Substitutions in a minibinder against a Mut7-C RNAse domain protein

The target was a Mut7-C RNAse domain-containing protein from Desulfobacterales, possibly a single domain of it.

Target sequence: MGKSATIRFAADKNVGKLAKWLRLLGFDTLYESDAPKAGTTGFWEKDRIFLTRTKKRFLGHTGLQHHIFISSDRVADQLVEVIQTLGFVSADLRLFSRCIRCNQPIKTVGKEEVVASVPEYVWEIHDVFKSCGSCGRVYWPGSHIERSYKMITRLFS

Starting binder sequence: QEELEEEFAKMSEDDIIFMFLMYLLMRREGKKEQYVRFQTLLLKMAAVNPKALEFFLKNAKSANFGSSGSEYYDEAFQRLYEEFEALAKELQ

Computed backbone of the complex, before any changes:
């Protein structure tokens, strides 16, 4: 049981990049600025961890069981703060399992399902695609983070 | 090998952040074989990407995971930091 399957976040308006990164790492993360459109129903669910850079909100009563104050304005330091506070390890990550844009799970889709949704050169050279059923965004190997992830996995093969 | 160095030189801030996070997680897990190989990768990246070198120097000290027991600090991490400092001196 990885922590990404059980840990969920509610990200304040001032940690938008952090929210995006947490989604990339596979964590269910609602972002407050998405509220009117992106289905932020459940933002205030009590088992979500509230992430904020605002001291008043950190100390306030949100109804959420846990608050984490994010002290840095740089996303790399913010990620380290979250990792250190929650103690998660690489086995807790579910990379490429969740849409960065809308926070919904993404799923593997047939190559023919996305022929109109990706550049022709991408479609021709890749066999595996994922998509978000909510926003339609298509994911494939060759993004910046995916290249870095492949490089890491080659080191361990 | 030259192809890898060209790719490292072009890596964005996001790539650098991700590589560093994966390194920290592997050290936290105590998988020496994996993180030693990863240290070599970080050094190669820092040698050709000044933004990566600056990032690793700034964040290596602050990212030393302290818990009661200091489980994630070791001699290999100290050596890596010293190598980053040596590279930074050469680039002045």
């Amino acid at each position: 049981m990885g922590k990404s399957a059980t840990i969920r976040f509610a990200a304040d308006k001032n940690v938008g990049k952090l929210a995006k990164w947490l989604r990339l790492l596979g964590f269910d993360t609602l972002y407050e600025s998405d509220a009117p459109k992106a289905g932020t129903t459940g933002f205030w669910e009590k088992d979500r961890i509230f992430l904020t850079r605002t001291k008043k909100r950190f100390l306030g009563h949100t109804g959420l069981q846990h608050h984490i104050f994010i002290s840095s304005d740089r996303v790399a330091d913010q990620l380290v703060e979250v990792i250190q506070t929650l103690g998660f390890v690489s086995a807790d990550l579910r990379l490429f399992s969740r849409c960065i844009r809308c926070n919904q799970p993404i799923k593997t889709v047939g190559k023919e399902e996305v022929v109109a949704s990706v550049p022709e050169y991408v479609w021709e050279i890749h066999d595996v695609f994922k998509s978000c059923g909510s926003c339609g965004r298509v994911y494939w190997p060759g993004s910046h983070i995916e290249r870095s992830y492949k490089m890491i996995t080659r080191l361990f093969s | 090998q030259e192809e890898l160095e060209e790719e490292f030189a072009k890596m964005s801030e996001d790539d650098i952040i991700f590589m560093f996070l994966m390194y920290l997680l592997m050290r936290r897990e105590g998988k020496k074989e994996q993180y030693v190989r990863f240290q070599t990768l970080l050094l190669k990246m820092a040698a050709v990407n000044p933004k990566a070198l600056e990032f690793f120097l700034k964040n290596a000290k602050s990212a030393n995971f302290g818990s009661s027991g200091s489980e994630y600090y070791d001699e290999a991490f100290q050596r890596l930091y010293e190598e980053f400092e040596a590279l930074a001196k050469e680039l002045q």

All structures and outcomes here were predicted by computation, and none was measured in an experiment.

The first mutant, R37M in the binder's third helix, reduced predicted binding. R37 had formed a hydrogen bond with the backbone of target L155, and the mutant could not be placed on the target with confidence. Methionine cannot donate such a bond, which may explain the loss.

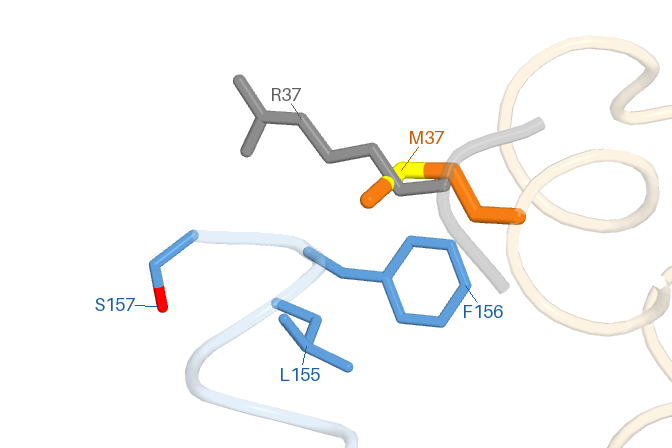
R37M beside target L155, F156 and S157, with the old side chain in gray, the new one in orange and target residues in blue. The close-ups each come from a single predicted structure, whose polar contacts are dashed; the text counts only contacts that most of the models share.

Combining L21Y, Q34E and F65R was predicted to impair binding severely. L21, in the second helix, had rested against target L79, while Q34 only grazed target F156 and F65 had no consistent partner. No reliable binding mode emerged. Tyrosine may have been too large or polar beside L79, but its effect was not isolated.

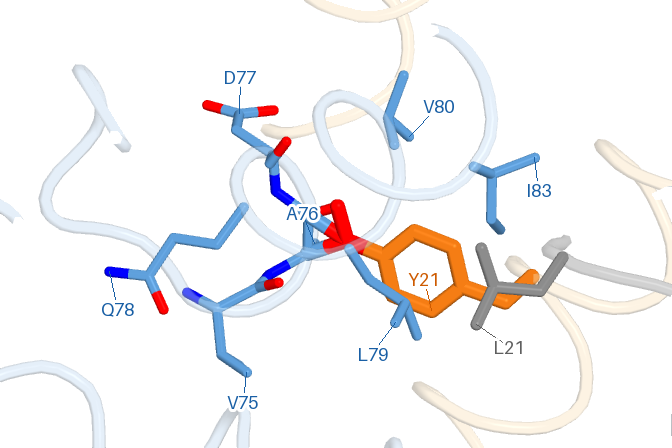
L21Y near target A76, L79, V80 and I83.

With D14F, in the second helix, predicted binding was reduced. The aspartate had lain against target W21, and the mutant's placement was uncertain. Although a tryptophan might seem to invite an aromatic partner, this position apparently suited a small polar side chain better.

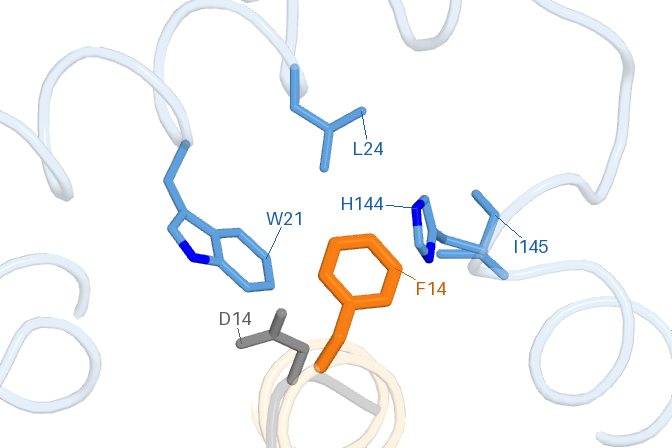
D14F near target W21, H144 and I145.

R28Q left predicted binding essentially unchanged. In the second helix, the arginine had leaned on target G87; the glutamine instead touched target I83 and hydrogen-bonded to the backbones of I83 and F88. Binder M19 meanwhile lost target S148. The new bonds brought no net gain, and the starting design remained the running best.

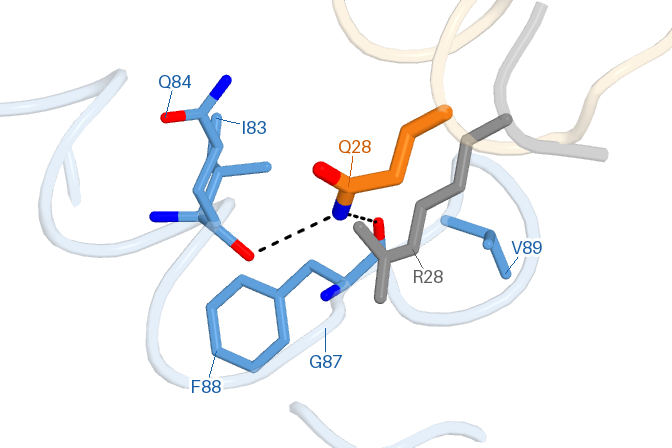
R28Q near target I83, G87 and F88.

F55H, in the fourth helix, was predicted to impair binding. F55 had covered target A76, and the histidine mutant found no dependable position. A more polar ring was probably a poorer match for the alanine's methyl group.

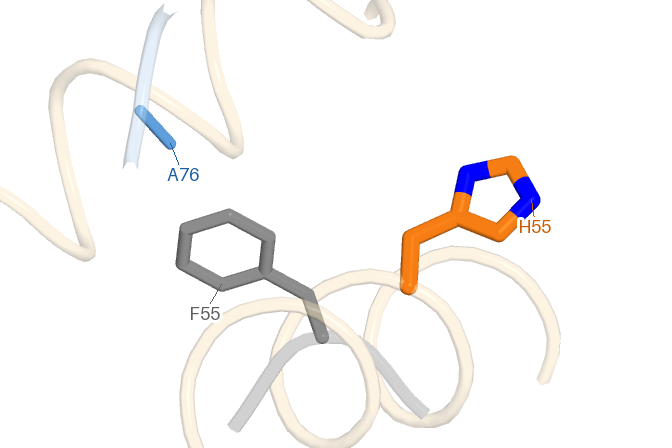
F55H beside target A76.

Predicted binding fell sharply with F8N and F55L together. F8, in the first helix, had sat against target M151, and F55 against target A76. The resulting complex was too uncertain to read. Removing both rings likely cost nonpolar contact at separate sites, though the share of each was unknown.

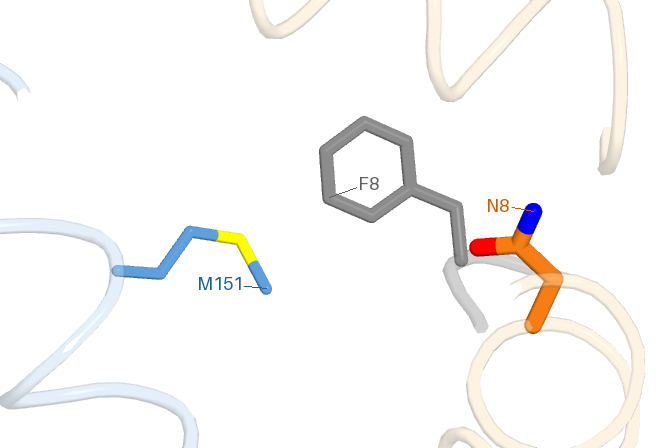
F8N beside target M151, with the mutant laid onto the earlier design's pose.

The mutant carrying L21Y, E29R and A63D also had greatly reduced predicted binding. L21 had contacted target L79, and E29 had hydrogen-bonded to the side chain and backbone of target S90, whereas A63 had no regular contact. Again no trustworthy arrangement was found. The tyrosine was suspect for a second time, but so was arginine, whose side chain cannot accept hydrogen bonds as glutamate does.

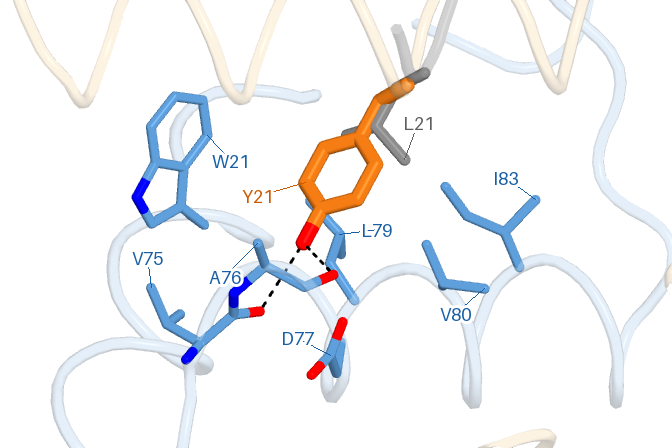
L21Y near target W21, A76, L79 and I83.

M11F, in the loop between the first two helices, greatly improved predicted binding. Methionine had reached only target M151, whereas phenylalanine also lay against R147 and S148. Binder K10 gained contact with target R147 despite their like charges, and binder D14 gained a hydrogen bond to target H144, while binder F18 lost target Y149. The broad, rigid ring probably covered this stretch of target helix better and settled its neighbours. This mutant became the running best.

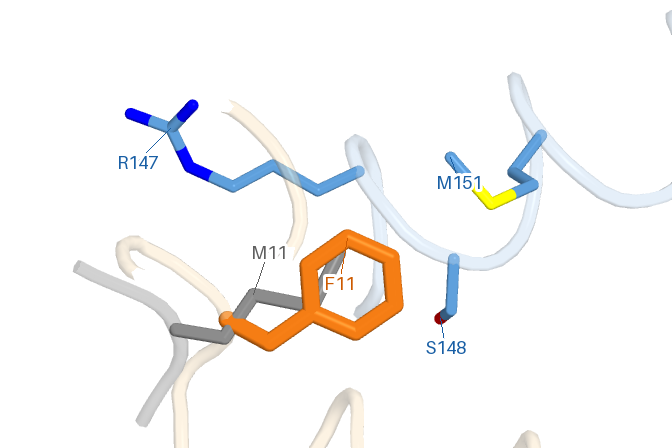
M11F against target R147, S148 and M151.

Adding E29N, K58Q and F65W reduced predicted binding. N29 lost the glutamate's hydrogen bonds to target S90, Q58 drew away from target R74, and W65 made no lasting contact where F65 had brushed target Q84. Binder R28 gained a bond to the backbone of target F88. The lost S90 bonds offered a plausible, unproven explanation for the decline.

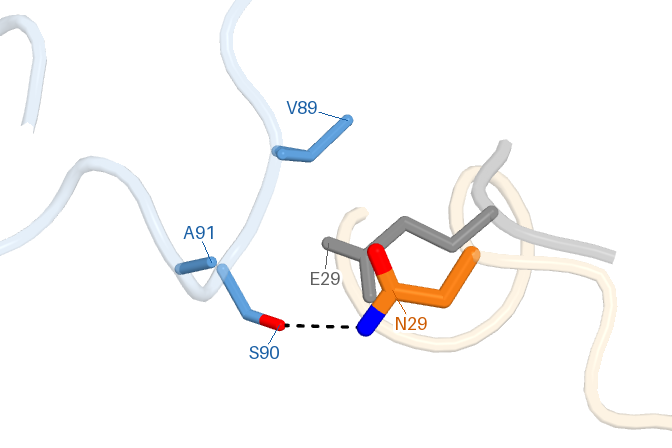
E29N near target V89, S90 and A91.

Together, L25I, N59M and S67N improved predicted binding and were carried forward. In the second helix, I25 kept the leucine's contacts with target I83, V89, S90 and L93 but lost F88. In the fourth, M59 settled against target A76 and D77, which asparagine had only skimmed. Position 67 had no stable partner before or after. The methionine's added contact was the most visible gain, although this mutant could not separate the substitutions.

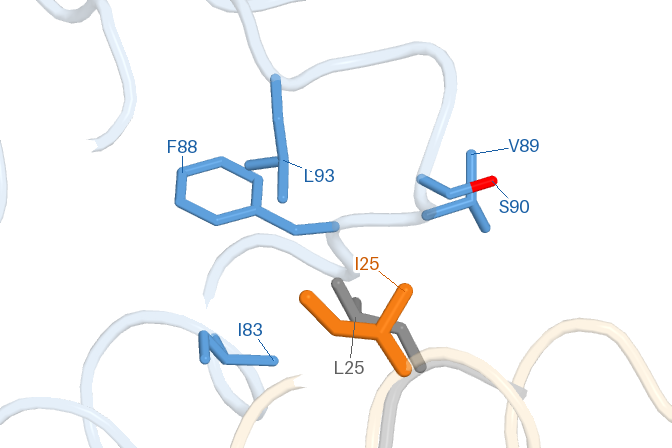
L25I among target I83, F88, V89, S90 and L93.

F65R with G66V, both in the fourth helix, was predicted to improve binding further and gave the next running best. R65 gave up the phenylalanine's contact with target V80 and only lightly approached S71 and E81. V66 met target E81 and Q84, where glycine had offered no side chain. Elsewhere, binder M22 gained target L93 and binder I25 gained F88, while binder E7 lost its salt bridge to target R147. The valine may have filled an empty spot, and the result suggested that F65R had not driven the earlier loss with L21Y and Q34E.

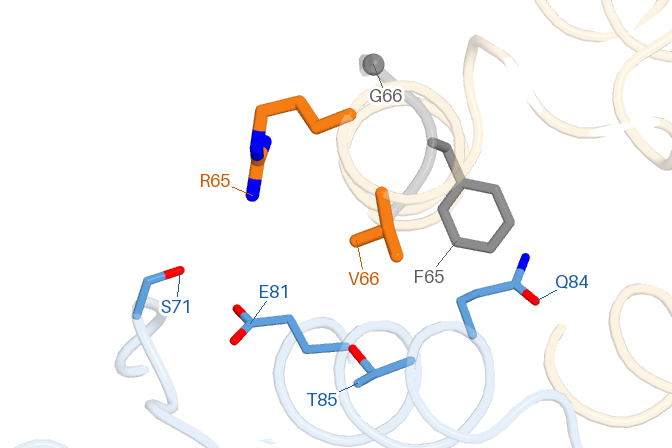
G66V and F65R near target S71, E81, Q84 and T85, with the old binder laid onto the new pose.

Predicted binding was much reduced by D14E, F38A and L41F. E14 stayed against target W21 but lost the hydrogen bond to H144. In the third helix, A38 retained target F156 but no longer reached I152 or L155, and F41 traded target M151 for L155. Binder F11 also lost target S148. Both the missing bond and the thinner hydrophobic cover could have contributed.

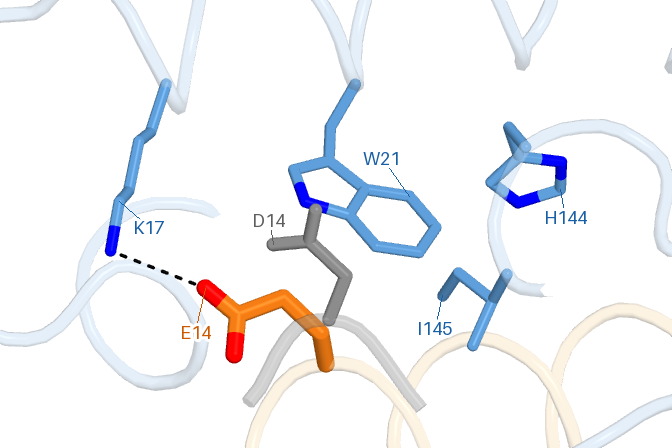
D14E near target K17, W21, H144 and I145.

The combination of E29D, Q34N and S62T improved predicted binding and became the running best. D29 lost contact with target V89 but preserved the hydrogen bonds to S90, unlike the earlier asparagine, hinting that the carboxylate mattered more than side-chain length. N34 touched target F156 as glutamine had. T62 kept the serine's contacts with target D77 and V80 and added a hydrogen bond to D77. Binder L24, R28 and F55 also gained contacts, so no single substitution could take the credit.

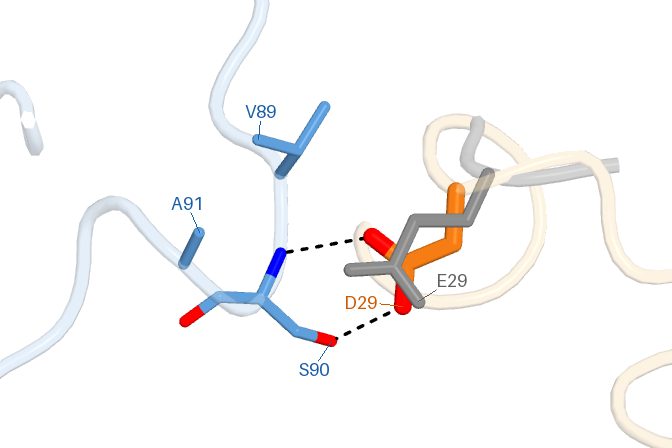
E29D near target V89, S90 and A91.

Reverting one position with M59N was predicted to impair binding greatly. The methionine had by then been lying across target A76 and V80, while asparagine only brushed A76 and D77. Binder L24 and R28 lost target Q84 and F88, respectively. This single substitution showed that M59 mattered in this design, probably because a long nonpolar side chain could cover a patch that a short amide could not.

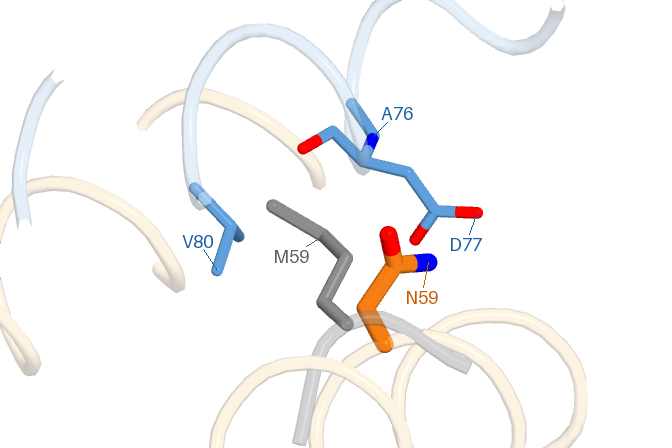
M59N near target A76, D77 and V80.

M26Y with A63V strongly reduced predicted binding. Y26, in the second helix, touched target F156 as methionine had, and V63 lost the alanine's faint contact with target V80. The binder shifted, with its K10 leaving target R147 and its E13 forming a salt bridge to target R74. Added bulk may have displaced it, but the local contacts did not explain so large a loss.

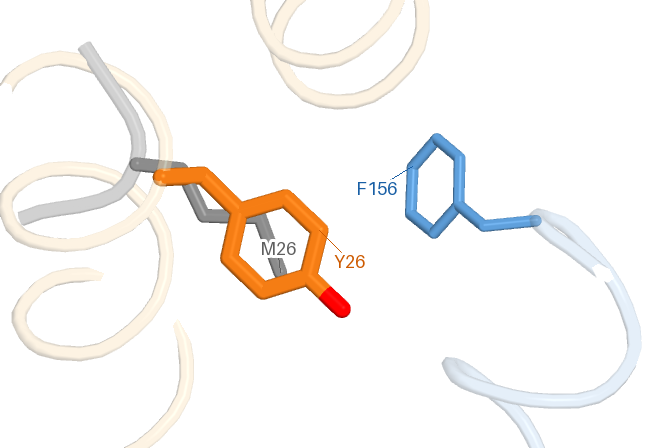
M26Y beside target F156, with the old binder laid onto the new pose.

The best design overall carried M11F, L25I, E29D, Q34N, N59M, S62T, F65R, G66V and S67N. Its predicted binding was greatly improved over the start, and its interface was modelled with confidence.

Final binder sequence: QEELEEEFAKFSEDDIIFMFLMYLIMRRDGKKENYVRFQTLLLKMAAVNPKALEFFLKMAKTANRVNSGSEYYDEAFQRLYEEFEALAKELQ

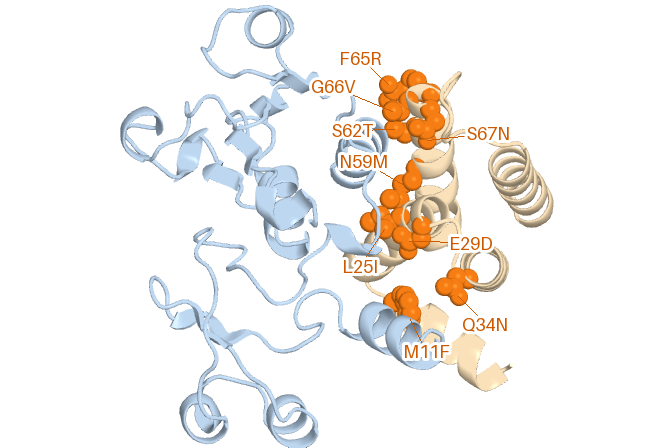
The final complex, with the target in pale blue, the binder in pale orange and the side chains that differ from the start as orange spheres.

For this target, the predictions favored a hydrophobic centre with polar contacts around it. Binder F18, L21, M22, I25 and F38 covered target W21, L79, I83, L93, L95 and I152, though none was tested alone. The clearest preferences were for phenylalanine at binder position 11, against target R147, S148 and M151, and for nonpolar F55 and M59 over target A76 and V80. Around these, the favored binder residues were D14 by target H144, an acid at 29 for target S90, and R37 for the backbone of target L155. In the final model, binder T62, R65 and N67 also made polar bonds to target D77, E81 and Q84, respectively, while position 28 had accepted arginine or glutamine.

The predictions argued against a bulky ring at binder position 14, polar replacements at 55 or 59, and methionine at 37. On the weaker evidence of combined mutants, they also disfavored tyrosine at 21 or 26, removing the rings at 8 or 38, and giving up the acid at 29.